The target is a DUF2116 family Zn-ribbon domain-containing protein from Prolixibacteraceae: MEERKCLECGEQLRGRADQKFCSDACRNAYNNKKMSGSTNYIRKINRILKKNYTILKELNYNDKTTTYKNALMKQGFNFNHFTHIYKTRNGRIYYFCYDQGFSVLENDKYLLVRKEGLVGSI

The starting antibody Fv, numbered sequentially along each chain: VH: EVQLVESGGGLVQPGGSLRLSCAASGFTFDLYDMHWVRQAPGKGLEWVAEFDGDIGLAYYADSVKGRFTISADTSKNTAYLQMNSLRAEDTAVYYCARGMEQKNKNSDYGGLEYWGQGTLVTVSS VL: DIQMTQSPSSLSASVGDRVTITCRASQSIIDDLAWYQQKPGKAPKLLIYSASTLLSGVPSRFSGSRSGTDFTLTISSLQPEDFATYYCQQDKKFPYTFGQGTKVEIK

Here is the predicted structure of the unmutated complex.
Amino acid sequence: MEERKCLECGEQLRGRADQKFCSDACRNAYNNKKMSGSTNYIRKINRILKKNYTILKELNYNDKTTTYKNALMKQGFNFNHFTHIYKTRNGRIYYFCYDQGFSVLENDKYLLVRKEGLVGSI
Amino acid sequence: EVQLVESGGGLVQPGGSLRLSCAASGFTFDLYDMHWVRQAPGKGLEWVAEFDGDIGLAYYADSVKGRFTISADTSKNTAYLQMNSLRAEDTAVYYCARGMEQKNKNSDYGGLEYWGQGTLVTVSS
Amino acid sequence: DIQMTQSPSSLSASVGDRVTITCRASQSIIDDLAWYQQKPGKAPKLLIYSASTLLSGVPSRFSGSRSGTDFTLTISSLQPEDFATYYCQQDKKFPYTFGQGTKVEIK
């Protein structure tokens, strides 16, 4: 006879073959742990994106400027996280954290832009 | 051959409106930065506005923001400067200018390589 | 805004003279500076971009250099056609401010 165990506490299950939890308390704890992990990950990424946004906005307070990679690095900019990209007809790629974007240029130069129409209820 | 021809200047009363045109030839308009620069009589150069056709963004000097609007019609290869709520201090020769040719999608050379001959706007009672 | 301070505001010189015009940025613009020549009644003409790069077709007597936030336009041997007003412009970030100009006149 194969042993069936609660997914949360590991106690032996005695009910129906499709039963996964020994009680409502274990089911709720299991589901809450699962939701809490996903929420923490989303919050972590949102903090990275908000920090990136703030860095870009402070460097680009006039909505267009050029800078170098080390200015972004000194502020703790994360080059691996952005909300979306925009590829132009000339093939230039802009990476956006919300309405604050950048394009990578020659010689570690970065063009910073602000593009309206992405600001709103996100 | 690259050419820029401004038109639409003239005499206008304070509070009035005027639309300047910059007809371009010899290049594809929507691939270049287009600028408006003005020069008051006997004075220096003042940057007014830029249109970046590649990403479709416009930028304005604080002195004209909210009053002036830059736009483009790619089918006519023409840029426009709509000037509203004109003031005496807007009196100037208005030049349109084209930014530098870029070597590739990653280059960002500055400088206004080609200029029109200008059109005079006079704002006076 | 980045302020661009040109000096001198005017100068007198003779054909053959070495002429130096300076432009100081109020903050770092790295090499994002252009030099223009303007003759009376004419549009400005680009001479130099990226602080030191001579535009194709501009005579080799013109040169540009940078030391920190100080930029220099040099005309090694002034010619009759070089009597004009010269402007610097920063293009690092908008508003792309010009210097107030330097008028080069016949002595």

All structures and changes in binding described here are computational predictions, and none has been checked by experiment.

## Mutant 1

What does VH E50D/I55V do to the starting design?

It is predicted to be deleterious. In CDR-H2, VH E50 forms a salt bridge with target K64, while VH I55 lies against target Y86, Y94 and K115. Both substitutions keep the chemistry but remove a carbon, so the side chains may fall short of their partners. The mutant cannot be placed reliably on the target, and the starting design remains the parent sequence.

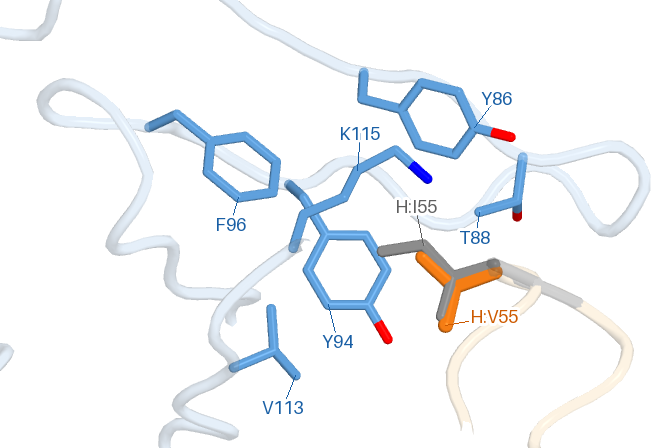
VH I55V, with the old side chain in gray, the new one in orange, and target residues including Y86, Y94 and K115 in blue. These views use one predicted model apiece and draw its polar contacts as dashes; the text follows the consensus of the predictions, so the two can differ.

## Mutant 2

How does VH D52Y/D54K, which replaces two CDR-H2 aspartates, fare?

The predicted effect is strongly negative. VH D52 only grazes target K64 and Y94, but VH D54 hydrogen-bonds to target T88 and N90. No dependable binding mode emerges for the mutant. Added bulk and positive charge plausibly suit this region poorly, given target K64, R89 and R92.

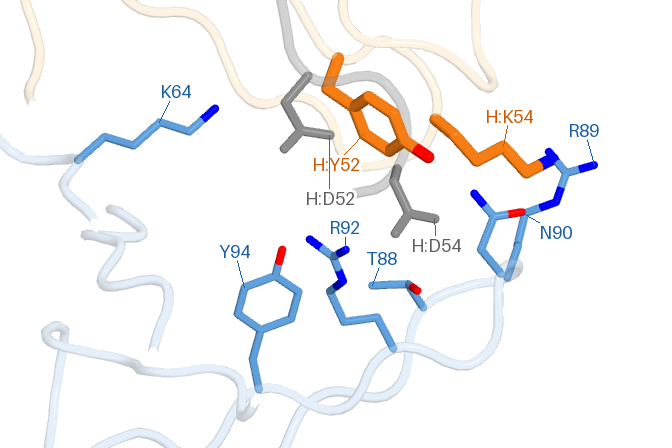
VH D52Y/D54K laid onto the parent's pose, with target K64, T88, R89, N90, R92 and Y94.

## Mutant 3

What follows from VH D54Y/N106I?

This pair is predicted to be strongly deleterious. Tyrosine removes the VH D54 carboxylate beside target T88 and N90. Isoleucine replaces VH N106 in CDR-H3, which hydrogen-bonds to the backbone of target V104 and E106 and rests on L105. Larger, less polar residues may fit these sites badly, but the modelled complex is too uncertain to show their contacts.

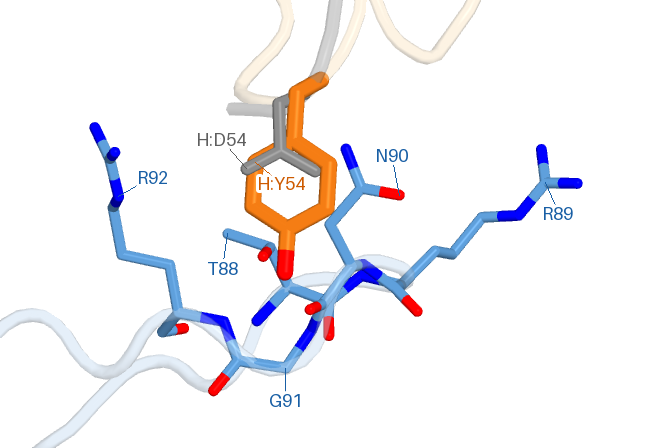
VH D54Y superimposed on the parent's pose, beside target T88 through R92.

## Mutant 4

Does VL I30L/F94V change predicted binding?

It does, and the predicted effect is positive. In CDR-L1, VL L30 keeps the isoleucine's contact with target Y68 and adds T67. In CDR-L3, VL V94 retains a backbone hydrogen bond to target N62, shifts its packing from N62 and D63 to K64, and bonds to the K64 backbone. Elsewhere, VH D108 gains a salt bridge with target R92, and VL K92 a hydrogen bond to target T65.

The smaller valine may let the backbones approach more closely, though either substitution could be responsible. Both enter the parent sequence.

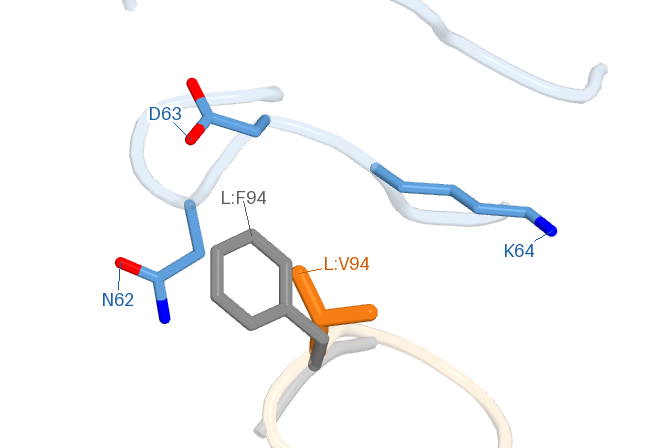
VL F94V with target N62, D63 and K64.

## Mutant 5

What is the effect of VH K105E/N106I in CDR-H3?

It is predicted to be deleterious. VH K105 touches target G91 and bonds through its backbone to R92, whereas the glutamate lies against target I93. VH I106 contacts target V104 through E106 but lacks the asparagine's hydrogen bonds. VH S107 and D108 also lose their links to target R92, although VH D54 and Q102 gain new ones. The loss of backbone bonds suggests that the loop sits less well.

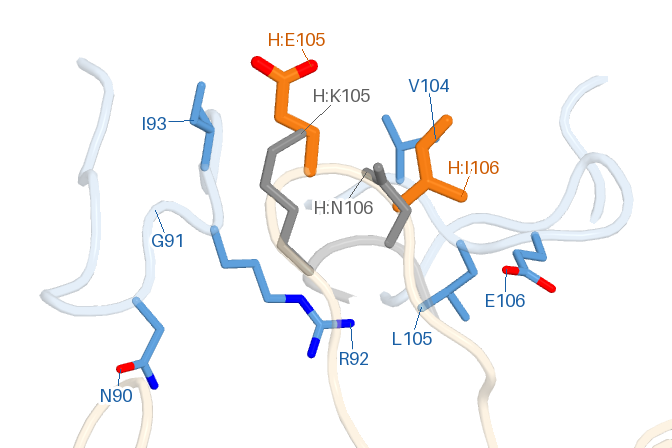
VH K105E/N106I with target N90 through I93 and V104 through E106.

## Mutant 6

How does VH D33T/VL Y96W compare with the parent sequence?

The prediction is neutral, and neither substitution is kept. Both original residues, in CDR-H1 and CDR-L3, only brush target K64. The larger tryptophan packs against that lysine, while the threonine makes no lasting contact. At target N90, packing from VH L31 appears and a hydrogen bond from VH D54 disappears, so gains and losses may cancel.

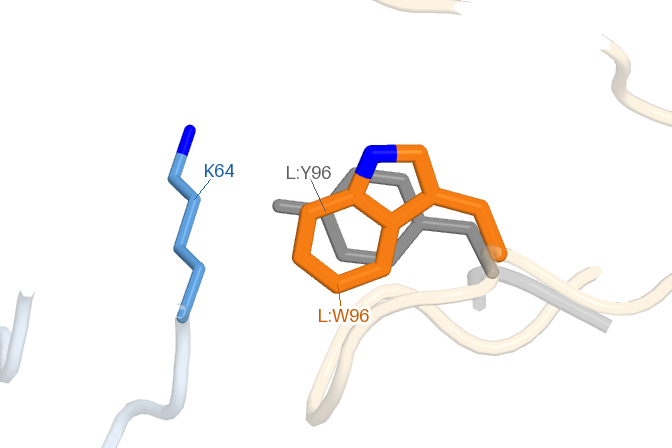
VL Y96W beside target K64.

## Mutant 7

What happens with VH D54H/K105E?

A large negative effect is predicted. The parent's VH D54 bonds to target T88 and N90, and VH K105 contacts target G91 and R92, but the mutant has no trustworthy pose for comparison. VH K105E still allows a defined complex in mutant 5, so suspicion falls mainly on replacing the small, charged aspartate with a ring.

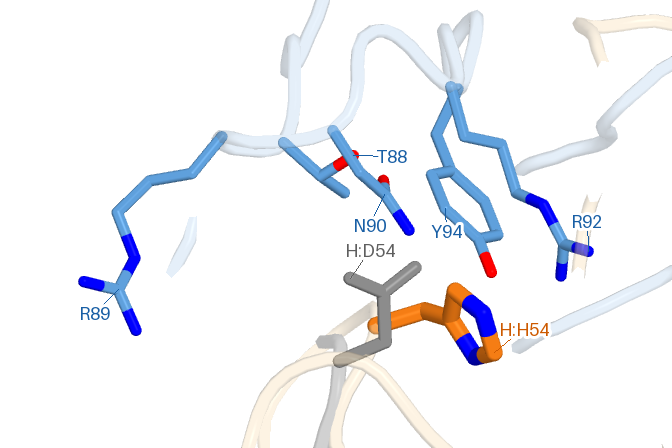
VH D54H among target T88, R89, N90, R92 and Y94.

## Mutant 8

Where does VH L57P/VL K92T leave the design?

The predicted effect is negative. VH L57 in CDR-H2 rests on target K115, while the proline meets target E116 instead. VL T92 in CDR-L3 preserves the backbone pairing with target T66 but loses the lysine's other hydrogen bonds, to target T65 and T66. VH D54 also shifts from target T88 toward R92 and Y94. Threonine's short reach, a loop reshaped by proline, or both could explain the result.

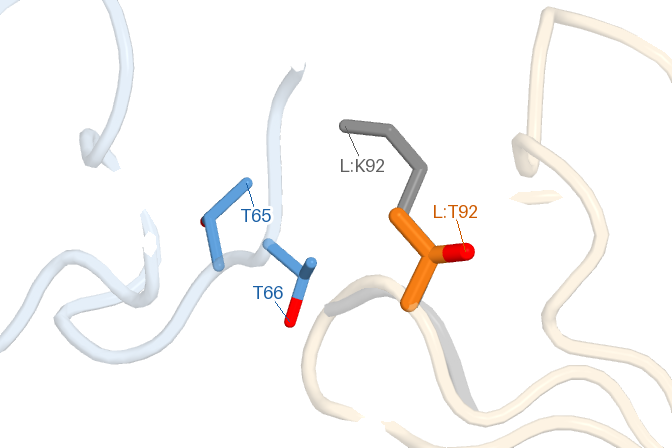
VL K92T with target T65 and T66.

## Mutant 9

Does VH N106E/VL D32S make a difference?

It is predicted to be neutral, so the parent sequence stands. VH E106 loses the hydrogen bond to target V104 but keeps the packing on target L105 and the backbone pairing with target E106. In CDR-L1, VL S32 gives up the aspartate's hydrogen bond to target T66 and salt bridge with K109. These polar contacts appear dispensable, perhaps because water can replace them.

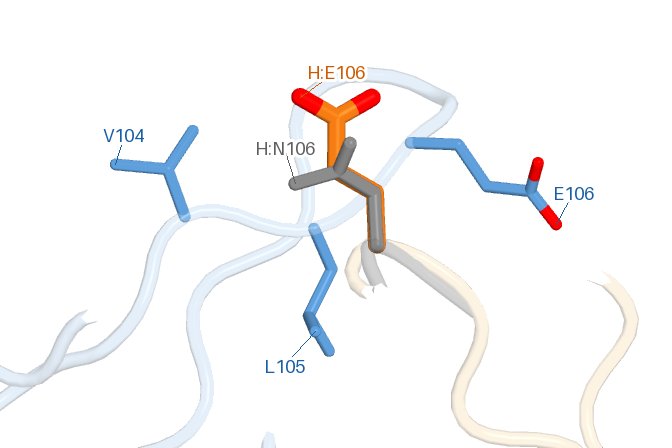
VH N106E alongside target V104, L105 and E106.

## Mutant 10

What comes of VH K105P/VL K93Q?

This pair is predicted to be beneficial and joins the parent sequence. VH P105 keeps the lysine's contact with target G91 and its backbone bond to R92. VL K93 in CDR-L3 hydrogen-bonds to target Y61, whereas the glutamine bonds to target T65. Meanwhile, VH Q102 gains a hydrogen bond to target R92, and VH D108 moves its salt bridge from target R92 to K109.

Proline may steady a loop shape that the glutamate-bearing mutant 5 loses, but its contribution cannot be separated from the glutamine's.

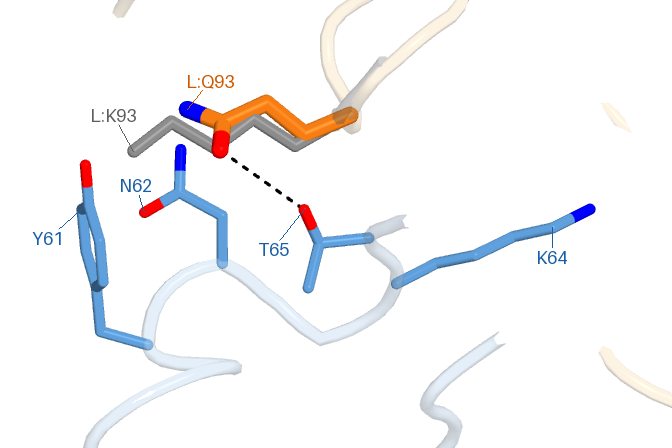
VL K93Q with target Y61, N62, K64 and T65.

## Mutant 11

How does the design respond to VH I55L/N106S?

The predicted effect is neutral, and the pair is not carried forward. VH L55 keeps the packing on target Y86 and Y94, adding V113 and a backbone bond to K115. VH S106 matches the asparagine's contacts with target L105 and E106. Losses elsewhere, including the contacts of VL V94 and Y96 with target K64, may offset the gains.

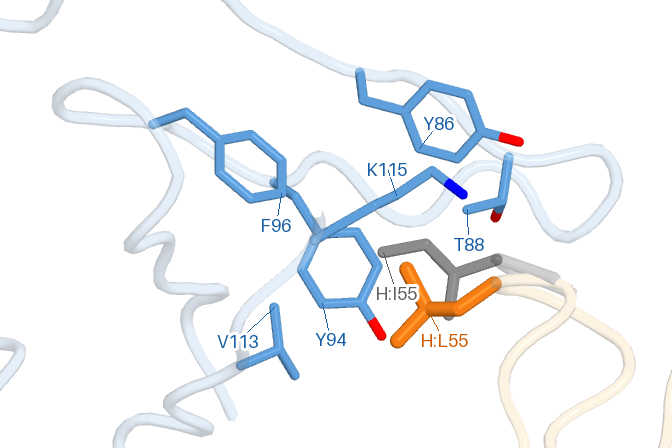
VH I55L with target Y86, Y94, V113 and K115.

## Mutant 12

What is expected of VH Q102P/VL D32N?

A positive effect is predicted, and both substitutions pass into the parent sequence. In CDR-H3, VH P102 loses the glutamine's hydrogen bond to target R92 and has no stable target contact. VL N32 replaces a salt bridge to target K109 with a hydrogen bond. VH P105 and D108 gain packing on target R92 and L105 respectively, while VH Y109 leaves target L111. These contacts do not readily explain the benefit, though proline may help preorganize the loop.

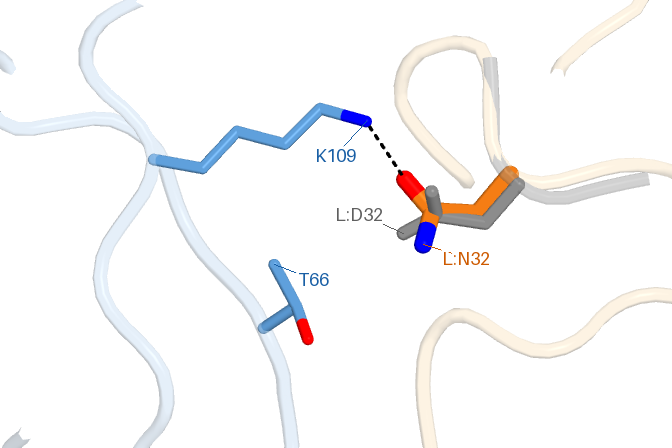
VL D32N near target T66 and K109.

## Mutant 13

Does VH I55L/N104T shift the prediction?

The pair is predicted to be neutral and is not retained. VH L55 again adds target V113 to the packing on Y86 and Y94. In CDR-H3, VH T104 hydrogen-bonds to target E106 just as asparagine does. Each replacement seems to do much the same job as the original.

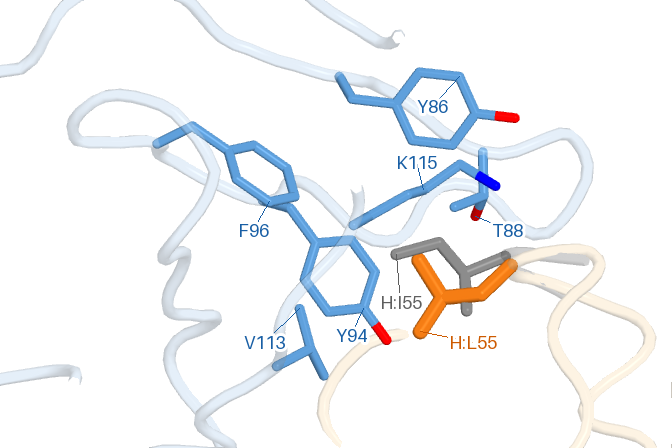
VH I55L amid target Y86, T88, Y94, F96, V113 and K115.

## Mutant 14

What does VH D30E/N106H do?

Its predicted effect is neutral, leaving the parent sequence unchanged. In CDR-H1, VH E30 touches target R89 without the aspartate's salt bridge, which suggests that the bridge contributes little. VH H106 reproduces the asparagine's contacts with target V104, L105 and E106.

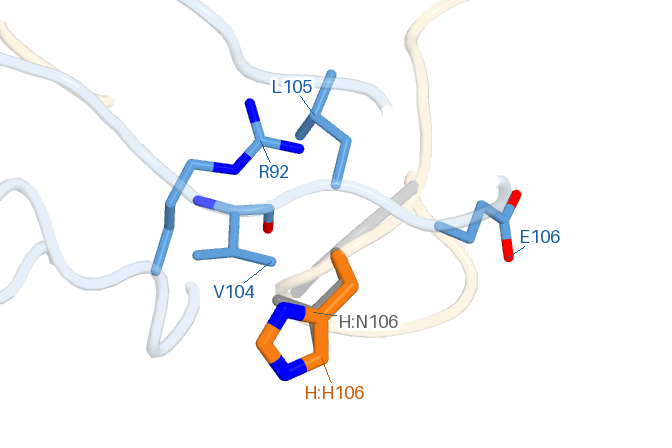
VH N106H with target R92, V104, L105 and E106.

## What the target wants

The best design is mutant 12, which carries VH Q102P/K105P and VL I30L/D32N/K93Q/F94V and is predicted to bind far better than the start: VH: EVQLVESGGGLVQPGGSLRLSCAASGFTFDLYDMHWVRQAPGKGLEWVAEFDGDIGLAYYADSVKGRFTISADTSKNTAYLQMNSLRAEDTAVYYCARGMEPKNPNSDYGGLEYWGQGTLVTVSS VL: DIQMTQSPSSLSASVGDRVTITCRASQSILDNLAWYQQKPGKAPKLLIYSASTLLSGVPSRFSGSRSGTDFTLTISSLQPEDFATYYCQQDKQVPYTFGQGTKVEIK

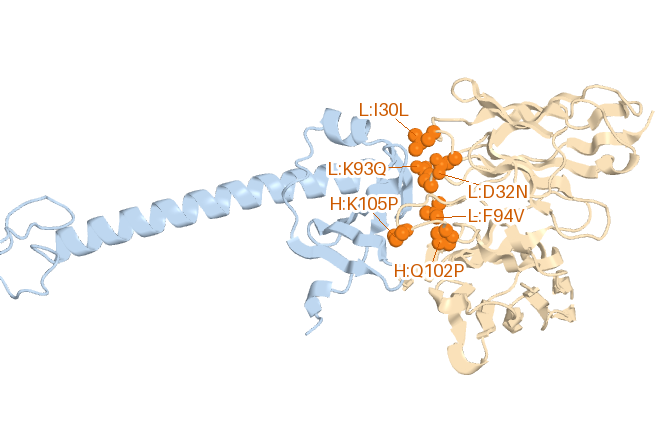
The whole final complex, with the target in pale blue, the binder in pale orange, and side chains that differ from the start as orange spheres.

Because the substitutions come in pairs, preferences at single positions are inferences. In CDR-H2, the predictions favor acidic residues: VH E50 and D52 for target K64, and especially VH D54 for target T88 and N90. Either isoleucine or leucine at VH 55 suits target Y86 and Y94.

In CDR-H3, they favor prolines at VH 102 and 105, with backbone hydrogen bonds to target R92 and E106 preserved. VH 104 accepts asparagine or threonine, and VH 106 accepts asparagine, glutamate, serine or histidine, all of them polar.

In the light chain, they favor VL K92, Q93 and the compact V94, which together hydrogen-bond along target Y61 to T66. VL L30 supplies packing on target T66 through Y68, and VL 32 needs no negative charge.

The predictions argue most strongly against bulky or basic replacements for VH D54. They also disfavor shortening VH 50 and 55 together, VH K105E/N106I, and VH L57P/VL K92T.